The site addressed here posed a problem of mixed chemistry: its helices displayed aliphatic and aromatic side chains among arginine, lysine and histidine, so a binder had to cover nonpolar surface while accommodating polar groups that are costly to remove from water. The target was 7979_t:CDS:1 from Cetraspora pellucida, possibly a single domain of that protein.

Target sequence: MTLNSQVISLRPFIQETLRRSRISWYTLQMALFYLLRIKHKIATLEVEITDNKSDPAACGRRMFLASLIIASKYLQERNYANSAWSKICGLSVTDINEIERRFLILIDYNLFIKDNIFNNWTNVLKSHICPFSGLE

Starting binder sequence: MDWEDLIDAVSARLDAFFELLERRKLSPPSEEDARILVALGILFFILGGDPREFAREFYRPRR

Backbone model:
Amino acid sequence: MTLNSQVISLRPFIQETLRRSRISWYTLQMALFYLLRIKHKIATLEVEITDNKSDPAACGRRMFLASLIIASKYLQERNYANSAWSKICGLSVTDINEIERRFLILIDYNLFIKDNIFNNWTNVLKSHICPFSGLE
Amino acid sequence: MDWEDLIDAVSARLDAFFELLERRKLSPPSEEDARILVALGILFFILGGDPREFAREFYRPRR
């Protein structure tokens, strides 16, 4: 089985989550950096996390969602309660609490990003969104 | 861990993905679609997926 069906599921999930949460591009960029920060932990996570050889796309959805919640709470002074995130994502509040807790542990509560590193990151992301040679 | 090297690896993976789109003579995505696509590509990279499979699925013409 290829990842094709999982990729298709992830795309509309990302679209709808971003639409409903009204997350800014800036907050999204930080969430994506947090995902990058835990990448090496995800590689070892298959050894530590149990048996659920279930859909990797489900794991990807939860990790993406947790990164959004954490980035939003870190950047914004006014934040959705987890009950609102529950409505946005279609997960129980218990599930939201759990994925948030697990993500914080994976990232070792290390949410600070040096300005020069984050600027490099955002420049890389922007270069793929608004190509400089774009004639449109 | 050297964050500059990791960021460079992500940039190279995104470059490869967008080059595949150009080779398939697909139109560049809108700015909104590009943001979603970047998020998808990074997530796929973190999960260990092949970016060539990802690009083929995202821009596959179907009727």
């Amino acid at each position: 089985m290829t990842l094709n069906s999982q990729v298709i599921s992830l795309r509309p999930f990302i679209q709808e989550t971003l639409r409903r949460s009204r997350i800014s591009w800036y907050t999204l960029q930080m969430a994506l950096f947090y995902l990058l920060r835990i990448k090496h932990k995800i590689a070892t996570l298959e050894v530590e996390i149990t048996d659920n050889k279930s859909d990797p796309a489900a794991c990807g959805r939860r990790m993406f969602l947790a990164s959004l919640i954490i980035a939003s709470k870190y950047l914004q002074e006014r934040n959705y309660a987890n009950s609102a995130w529950s409505k946005i994502c279609g997960l129980s509040v218990t599930d939201i609490n759990e994925i948030e807790r697990r993500f914080l542990i994976l990232i070792d509560y290390n949410l600070f990003i040096k300005d020069n590193i984050f600027n490099n990151w955002t420049n890389v992301l922007k270069s793929h969104i608004c190509p400089f040679s774009g004639l449109e | 861990m050297d964050w500059e090297d990791l960021i460079d690896a992500v940039s190279a993976r995104l470059d490869a993905f967008f080059e595949l789109l150009e080779r398939r003579k697909l139109s560049p995505p809108s700015e909104e679609d590009a943001r979603i696509l970047v998020a998808l590509g990074i997530l796929f990279f973190i999960l260990g997926g092949d970016p060539r499979e990802f690009a083929r699925e995202f821009y596959r013409p179907r009727r």

The binder was a 63-residue minibinder with three helices. Each trial introduced one or more mutations into the best design so far, termed the reference, which was initially the starting binder. Nothing was measured experimentally; all structures and outcomes were computational predictions.

## Trial 1: F18Y

F18Y added a hydroxyl to Phe18, which lay in the binder's first helix and rested against target His128. When it was applied, binding was predicted to weaken, and the mutation was dropped. The variant could not be placed reliably on the target, so its contacts were unknown. A hydroxyl buried without a hydrogen-bonding partner was one possible cause.

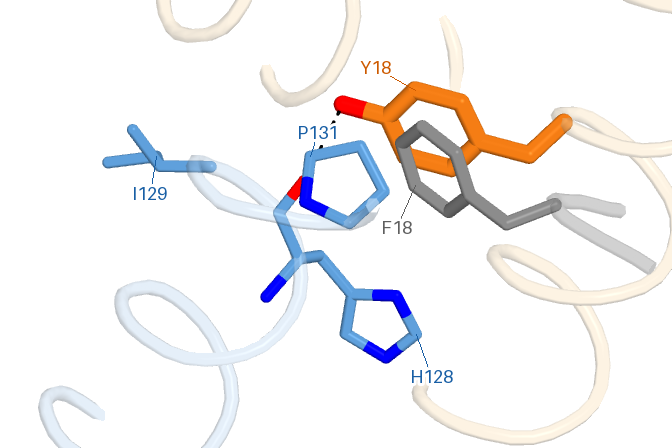
The F18Y site, with the old side chain in gray, the new one in orange, and target His128, Ile129 and Pro131 in blue. Dashes in these pictures mark polar contacts in a single prediction; the description keeps to bonds found in a majority of the models.

## Trial 2: L14R

L14R placed a long, positively charged side chain one turn earlier in the same helix, where Leu14 also touched target His128. Given this mutation, the binder was expected to bind worse, and the reference stood. No dependable model of the complex emerged. Arginine may have been a poor substitute for the compact, nonpolar shape that leucine presented to the histidine ring.

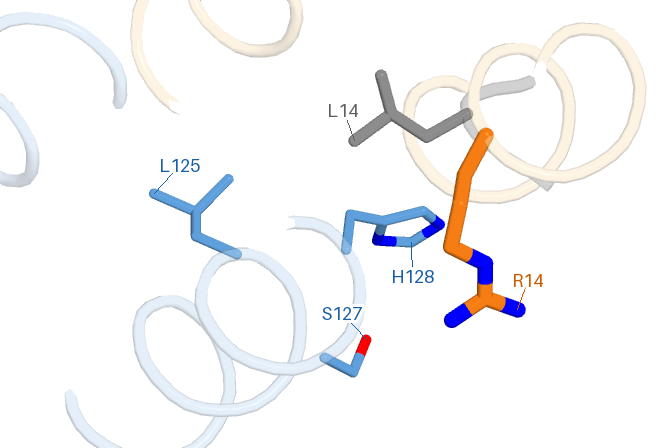
L14R beside target Leu125, Ser127 and His128, with the variant superimposed on the earlier design's pose.

## Trial 3: I42N

I42N exchanged a hydrocarbon side chain for an amide in the binder's second helix, where Ile42 contacted target Leu32 and Trp121. In the predictions it seemed to hurt binding severely, and it was discarded. The variant's position on the target was uncertain. The loss probably reflected the cost of stripping water from a polar group between a leucine and an indole ring.

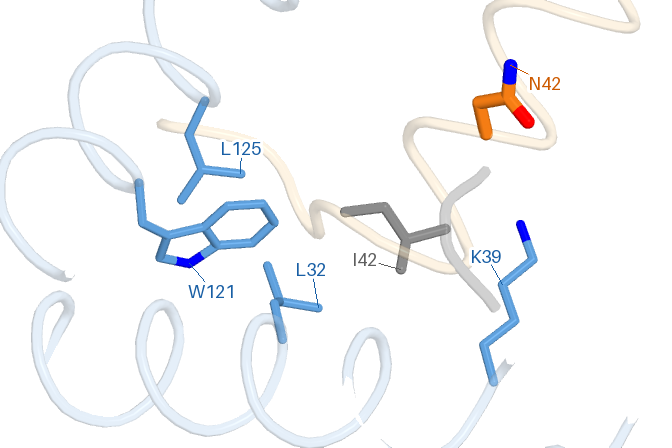
I42N among target Leu32, Lys39, Trp121 and Leu125.

## Trial 4: L47Y

L47Y introduced a phenol ring late in the second helix, where binder Leu47 lay against target Gly60. The mutation was computed to be strongly affinity-enhancing, and the variant became the reference.

Tyr47 still touched Gly60, but the binder shifted. Its Ile36 and Leu43 both reached target Ile14, while its Ile7, Leu43 and Glu57 lost contact with target Phe33, Gly60 and Val7, respectively. Glycine leaves an open patch on a helix that a flat ring may cover well, although the gain could also have arisen from the resettling of the whole interface.

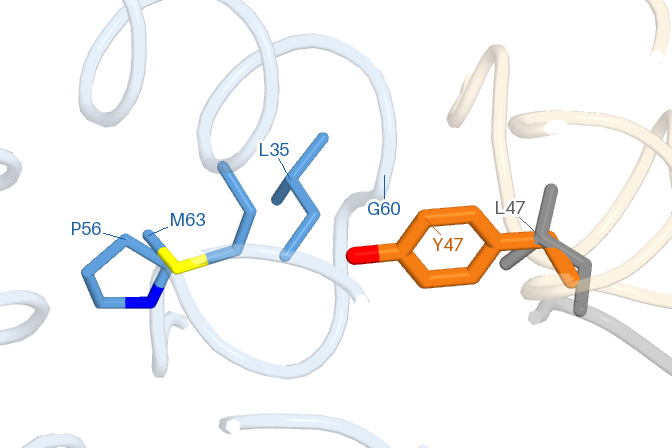
L47Y with target Leu35, Pro56, Gly60 and Met63.

## Trial 5: A34M and F58M

A34M lengthened a second-helix residue that touched target Ile129 and Phe132, while F58M removed a third-helix ring that touched target Leu10, Gly60 and Arg61. With both in place, the modelled binder appeared roughly to match the reference, and neither was kept.

Met34 retained only Ile129, and Met58 formed a backbone hydrogen bond with target Arg11. Binder Ser11 gained a hydrogen bond to target His128 as binder Asp15 lost one. The mutations may each have mattered little, or their effects may have cancelled.

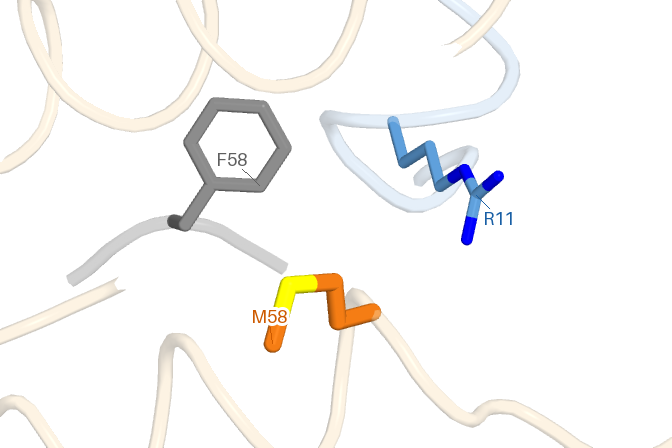
F58M near target Arg11, with the old binder superimposed on the new pose.

## Trial 6: F45M

F45M substituted a flexible thioether chain for Phe45, which contacted target Leu36 from the binder's second helix. For this variant, predicted affinity declined sharply, so phenylalanine was retained. Met45 no longer engaged Leu36 and only grazed target Lys39, although binder Ile7 regained target Phe33. The broad, rigid ring probably supplied packing that methionine could not reproduce, despite also being hydrophobic.

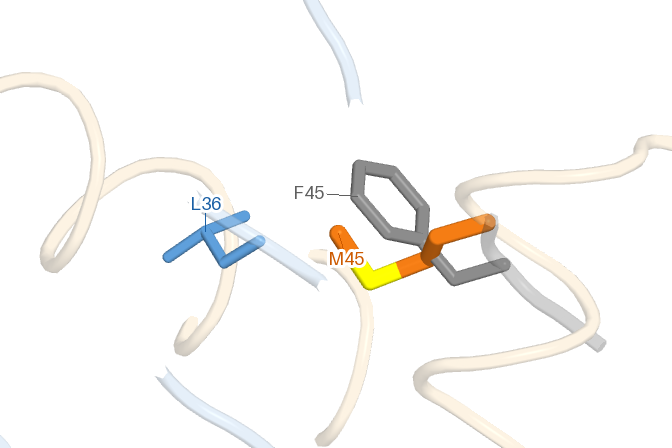
F45M alongside target Leu36.

## Trial 7: L20R and I46P

L20R altered a first-helix leucine that touched target Met1, and I46P altered a second-helix isoleucine that touched target Leu35 and Lys39. When the pair was applied, binding was predicted to weaken greatly, and both were rejected. No trustworthy bound arrangement was obtained. Proline lacks the backbone amide hydrogen that a helix uses and may have distorted this central segment, but its effect could not be separated from that of the new charge.

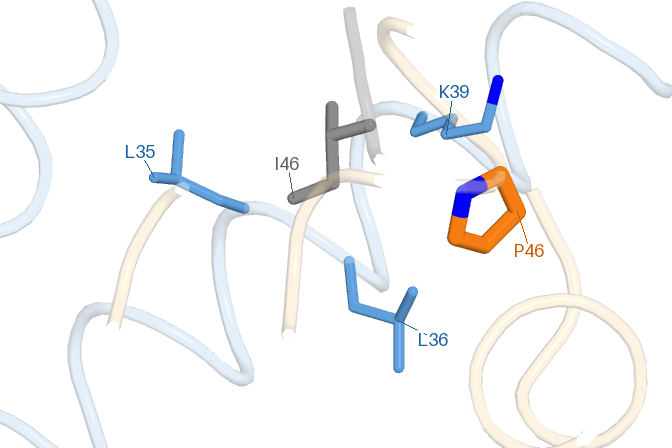
I46P near target Leu35, Leu36 and Lys39, with the variant overlaid on the earlier design's pose.

## Trial 8: S11G

S11G removed the side chain of binder Ser11, a first-helix residue that touched target Val124 and shared a backbone hydrogen bond with target His128. Given glycine here, the binder was expected to bind less well, and serine stayed. Gly11 made only marginal contact with either residue, and binder Leu37 parted from target Arg11. Both the lost packing and the low helix propensity of glycine may have contributed.

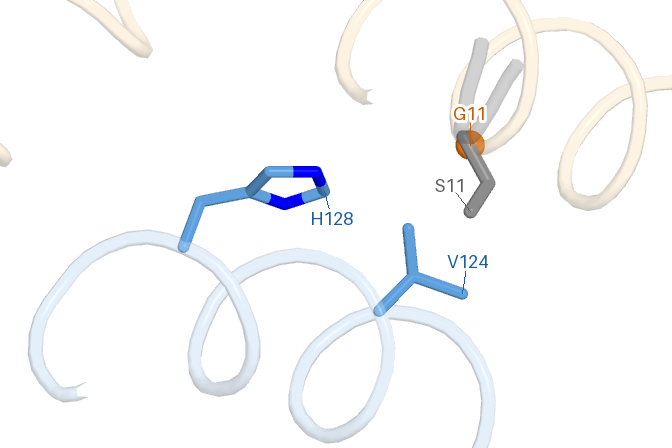
S11G opposite target Val124 and His128.

## Trial 9: L40Y

L40Y enlarged Leu40, which sat midway along the binder's second helix against target Val7, Leu10 and Ile14. As modelled, the change seemed to hurt binding, and it was not adopted. Tyr40 kept Leu10 and Ile14 but not Val7; the binder moved, and its Ser11 lost the backbone hydrogen bond with target His128. This aliphatic patch apparently could not accept the longer ring without disturbing contacts elsewhere.

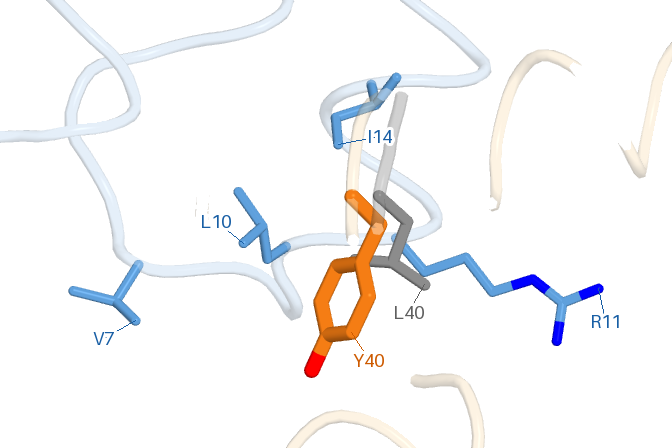
L40Y with target Val7, Leu10, Arg11 and Ile14.

## Trial 10: A39G and I46Y

Both mutations fell in the second helix: A39G deleted a methyl group that touched target Leu32, and I46Y put a ring where isoleucine met target Leu35 and Lys39. The combination was computed to be strongly affinity-reducing and was set aside. Its contacts could not be assigned with confidence. Glycine may have loosened the helix, or tyrosine may have crowded the interface, but neither was tested alone.

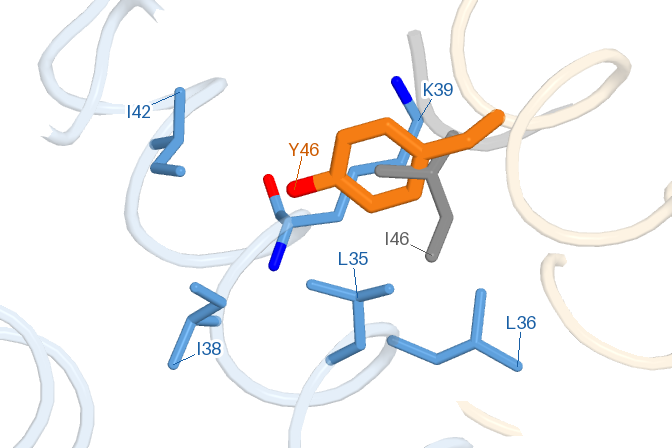
I46Y among target Leu35, Leu36, Ile38, Lys39 and Ile42.

## Trial 11: L14F

L14F made the first-helix residue Leu14, which leaned on target His128, larger and aromatic. With it in place, the binder was predicted to underperform the reference, and leucine remained.

Phe14 contacted target Ile129 instead, and the binder changed position. Its Glu31 and Arg35 lost Ile129, while its Val38 gained target Trp25 and Leu32. Together with L14R, this suggested that the size and shape of leucine mattered, since a bulkier replacement fared worse even without a charge.

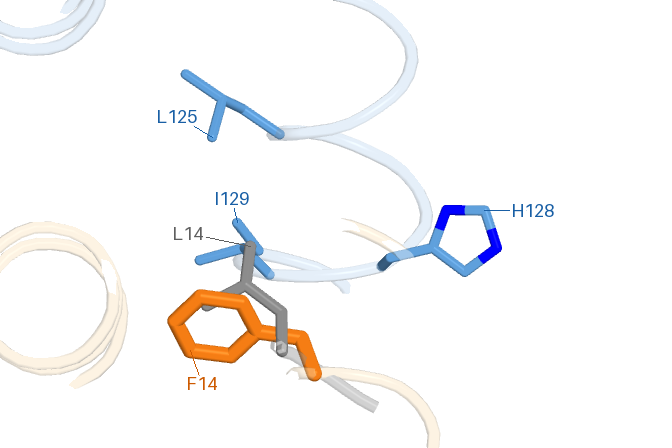
L14F beside target Leu125, His128 and Ile129.

## Trial 12: I42E

I42E brought a carboxylate to the second-helix position where binder Ile42 met target Leu32 and Trp121. For this variant, computed affinity fell steeply, and the reference was unchanged. The binding geometry was left unresolved. As with asparagine, the likeliest explanation was that a strongly hydrated group did not suit these nonpolar neighbours.

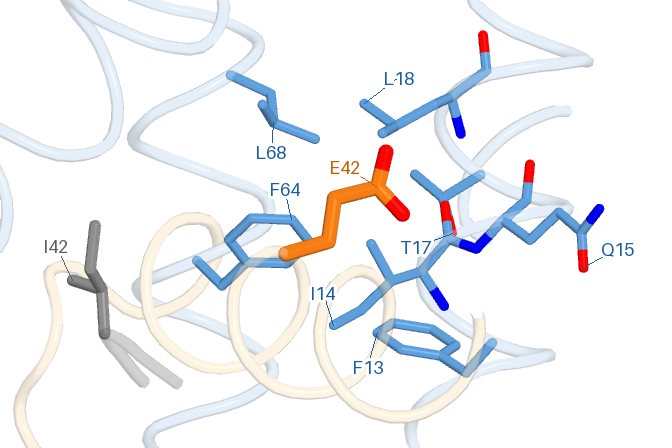
I42E with target Phe13, Ile14, Leu18 and Phe64 among the residues drawn, the variant being overlaid on the earlier design's pose.

## Trial 13: F58V

F58V shortened Phe58, the third-helix residue that contacted target Leu10, Gly60 and Arg61. When it was applied, binding was predicted to strengthen, and the variant, now carrying L47Y and F58V, became the reference.

Val58 merely brushed target Arg11, while neighbouring binder Glu57 gained a hydrogen bond to the backbone of target Leu10. Removing the ring may have let this helix settle more favorably, although the contacts explained the gain only in part. The neutral result with methionine, obtained alongside A34M, was also compatible with a dispensable ring.

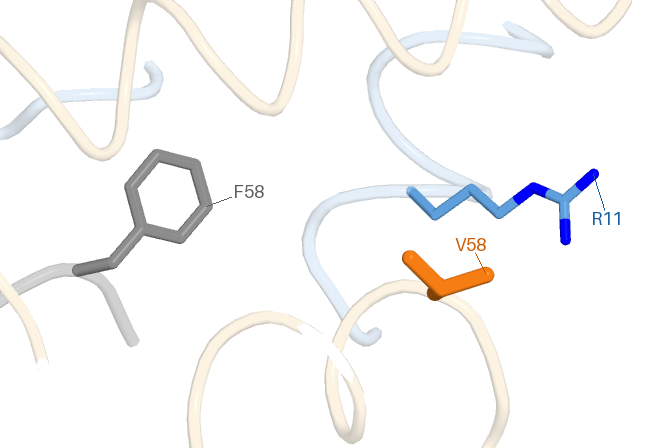
F58V near target Arg11, with the old binder overlaid on the new pose.

## Trial 14: L40G

L40G stripped the side chain from binder Leu40, which in this reference touched target Leu10 and Ile14. Given this mutation, the binder was expected to bind far worse, and leucine was kept.

Gly40 scarcely reached Ile14. Nearby, binder Ala39 traded target Leu32 for Phe64, and binder Leu43 lost Ile14. A salt bridge appeared between binder Asp33 and target Arg11, but probably could not offset a packing gap and a more flexible helix. With tyrosine also disfavored, the position seemed to call for intermediate bulk.

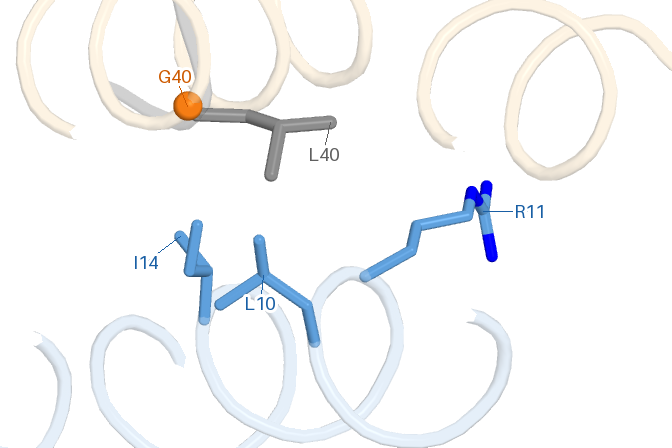
L40G facing target Leu10, Arg11 and Ile14.

## Trial 15: I42V

I42V trimmed one carbon from binder Ile42, the second-helix partner of target Leu32 and Trp121. In the predictions it seemed binding-neutral, and it was not carried forward. Val42 preserved both contacts. Set against the large losses with asparagine and glutamate, this implied that branched, nonpolar character mattered more here than exact length.

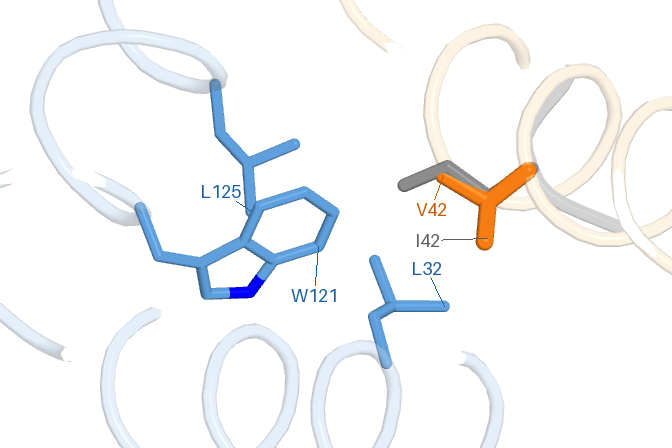
I42V with target Leu32, Trp121 and Leu125.

## Trial 16: P29V and I46V

P29V replaced a binder loop proline that had no consistent target contact, and I46V shortened the second-helix isoleucine lying against target Leu35 and Lys39. With both in place, the modelled binder appeared to outbind the reference, and both were adopted.

Val29 lightly touched target Glu136, and Val46 kept Leu35 and Lys39. Binder Asp33 gained a salt bridge with target Arg11, while binder Leu43 lost target Ile14. A less constrained loop or a better fit at position 46 could have been responsible, but neither mutation was isolated.

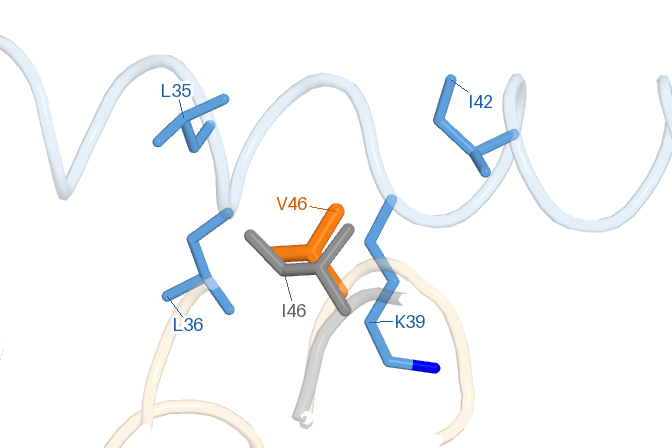
I46V among target Leu35, Leu36, Lys39 and Ile42.

## The final design and the target's preferences

The best design carried P29V, I46V, L47Y and F58V, and was predicted to bind far better than the starting binder, through a confidently modelled interface.

Final binder sequence: MDWEDLIDAVSARLDAFFELLERRKLSPVSEEDARILVALGILFFVYGGDPREFAREVYRPRR

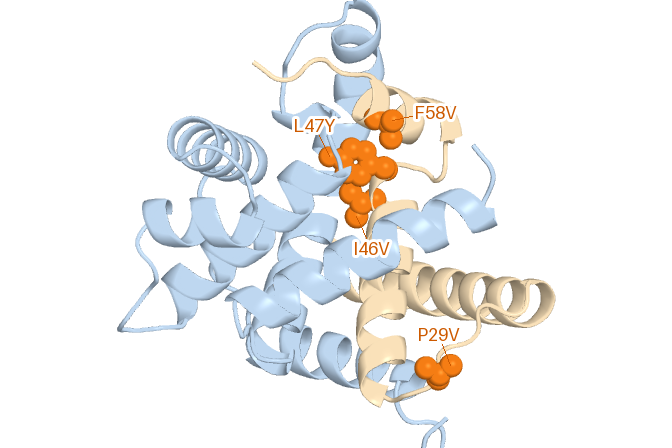
The whole final complex, with the target in pale blue, the binder in pale orange, and side chains that differ from the start as orange spheres.

The predictions favored an interface built on the nonpolar face of the binder's second helix. They preferred leucine at position 40, against target Val7, Leu10 and Ile14; isoleucine or valine at 42, against target Leu32 and Trp121; and phenylalanine at 45, against target Leu36 and Lys39. A branched aliphatic residue suited position 46, although it was only varied alongside other mutations. Tyrosine was favored at 47, where in the final model it contacted target Ile42, Ala58, Cys59, Gly60 and Met63 and hydrogen-bonded to the backbone of target Ala57.

On the binder's first helix, the predictions favored keeping Ser11 and Leu14 beside target His128, and phenylalanine over tyrosine at 18. On the third, valine was preferred to phenylalanine at 58. The binder changes they argued against were polar or charged groups at 42, glycine at 11 or 40, bulkier side chains at 14 or 40, and loss of the ring at 45. Proline or tyrosine at 46, arginine at 20 and glycine at 39 also remained suspect, having appeared only in pairs predicted to bind far worse.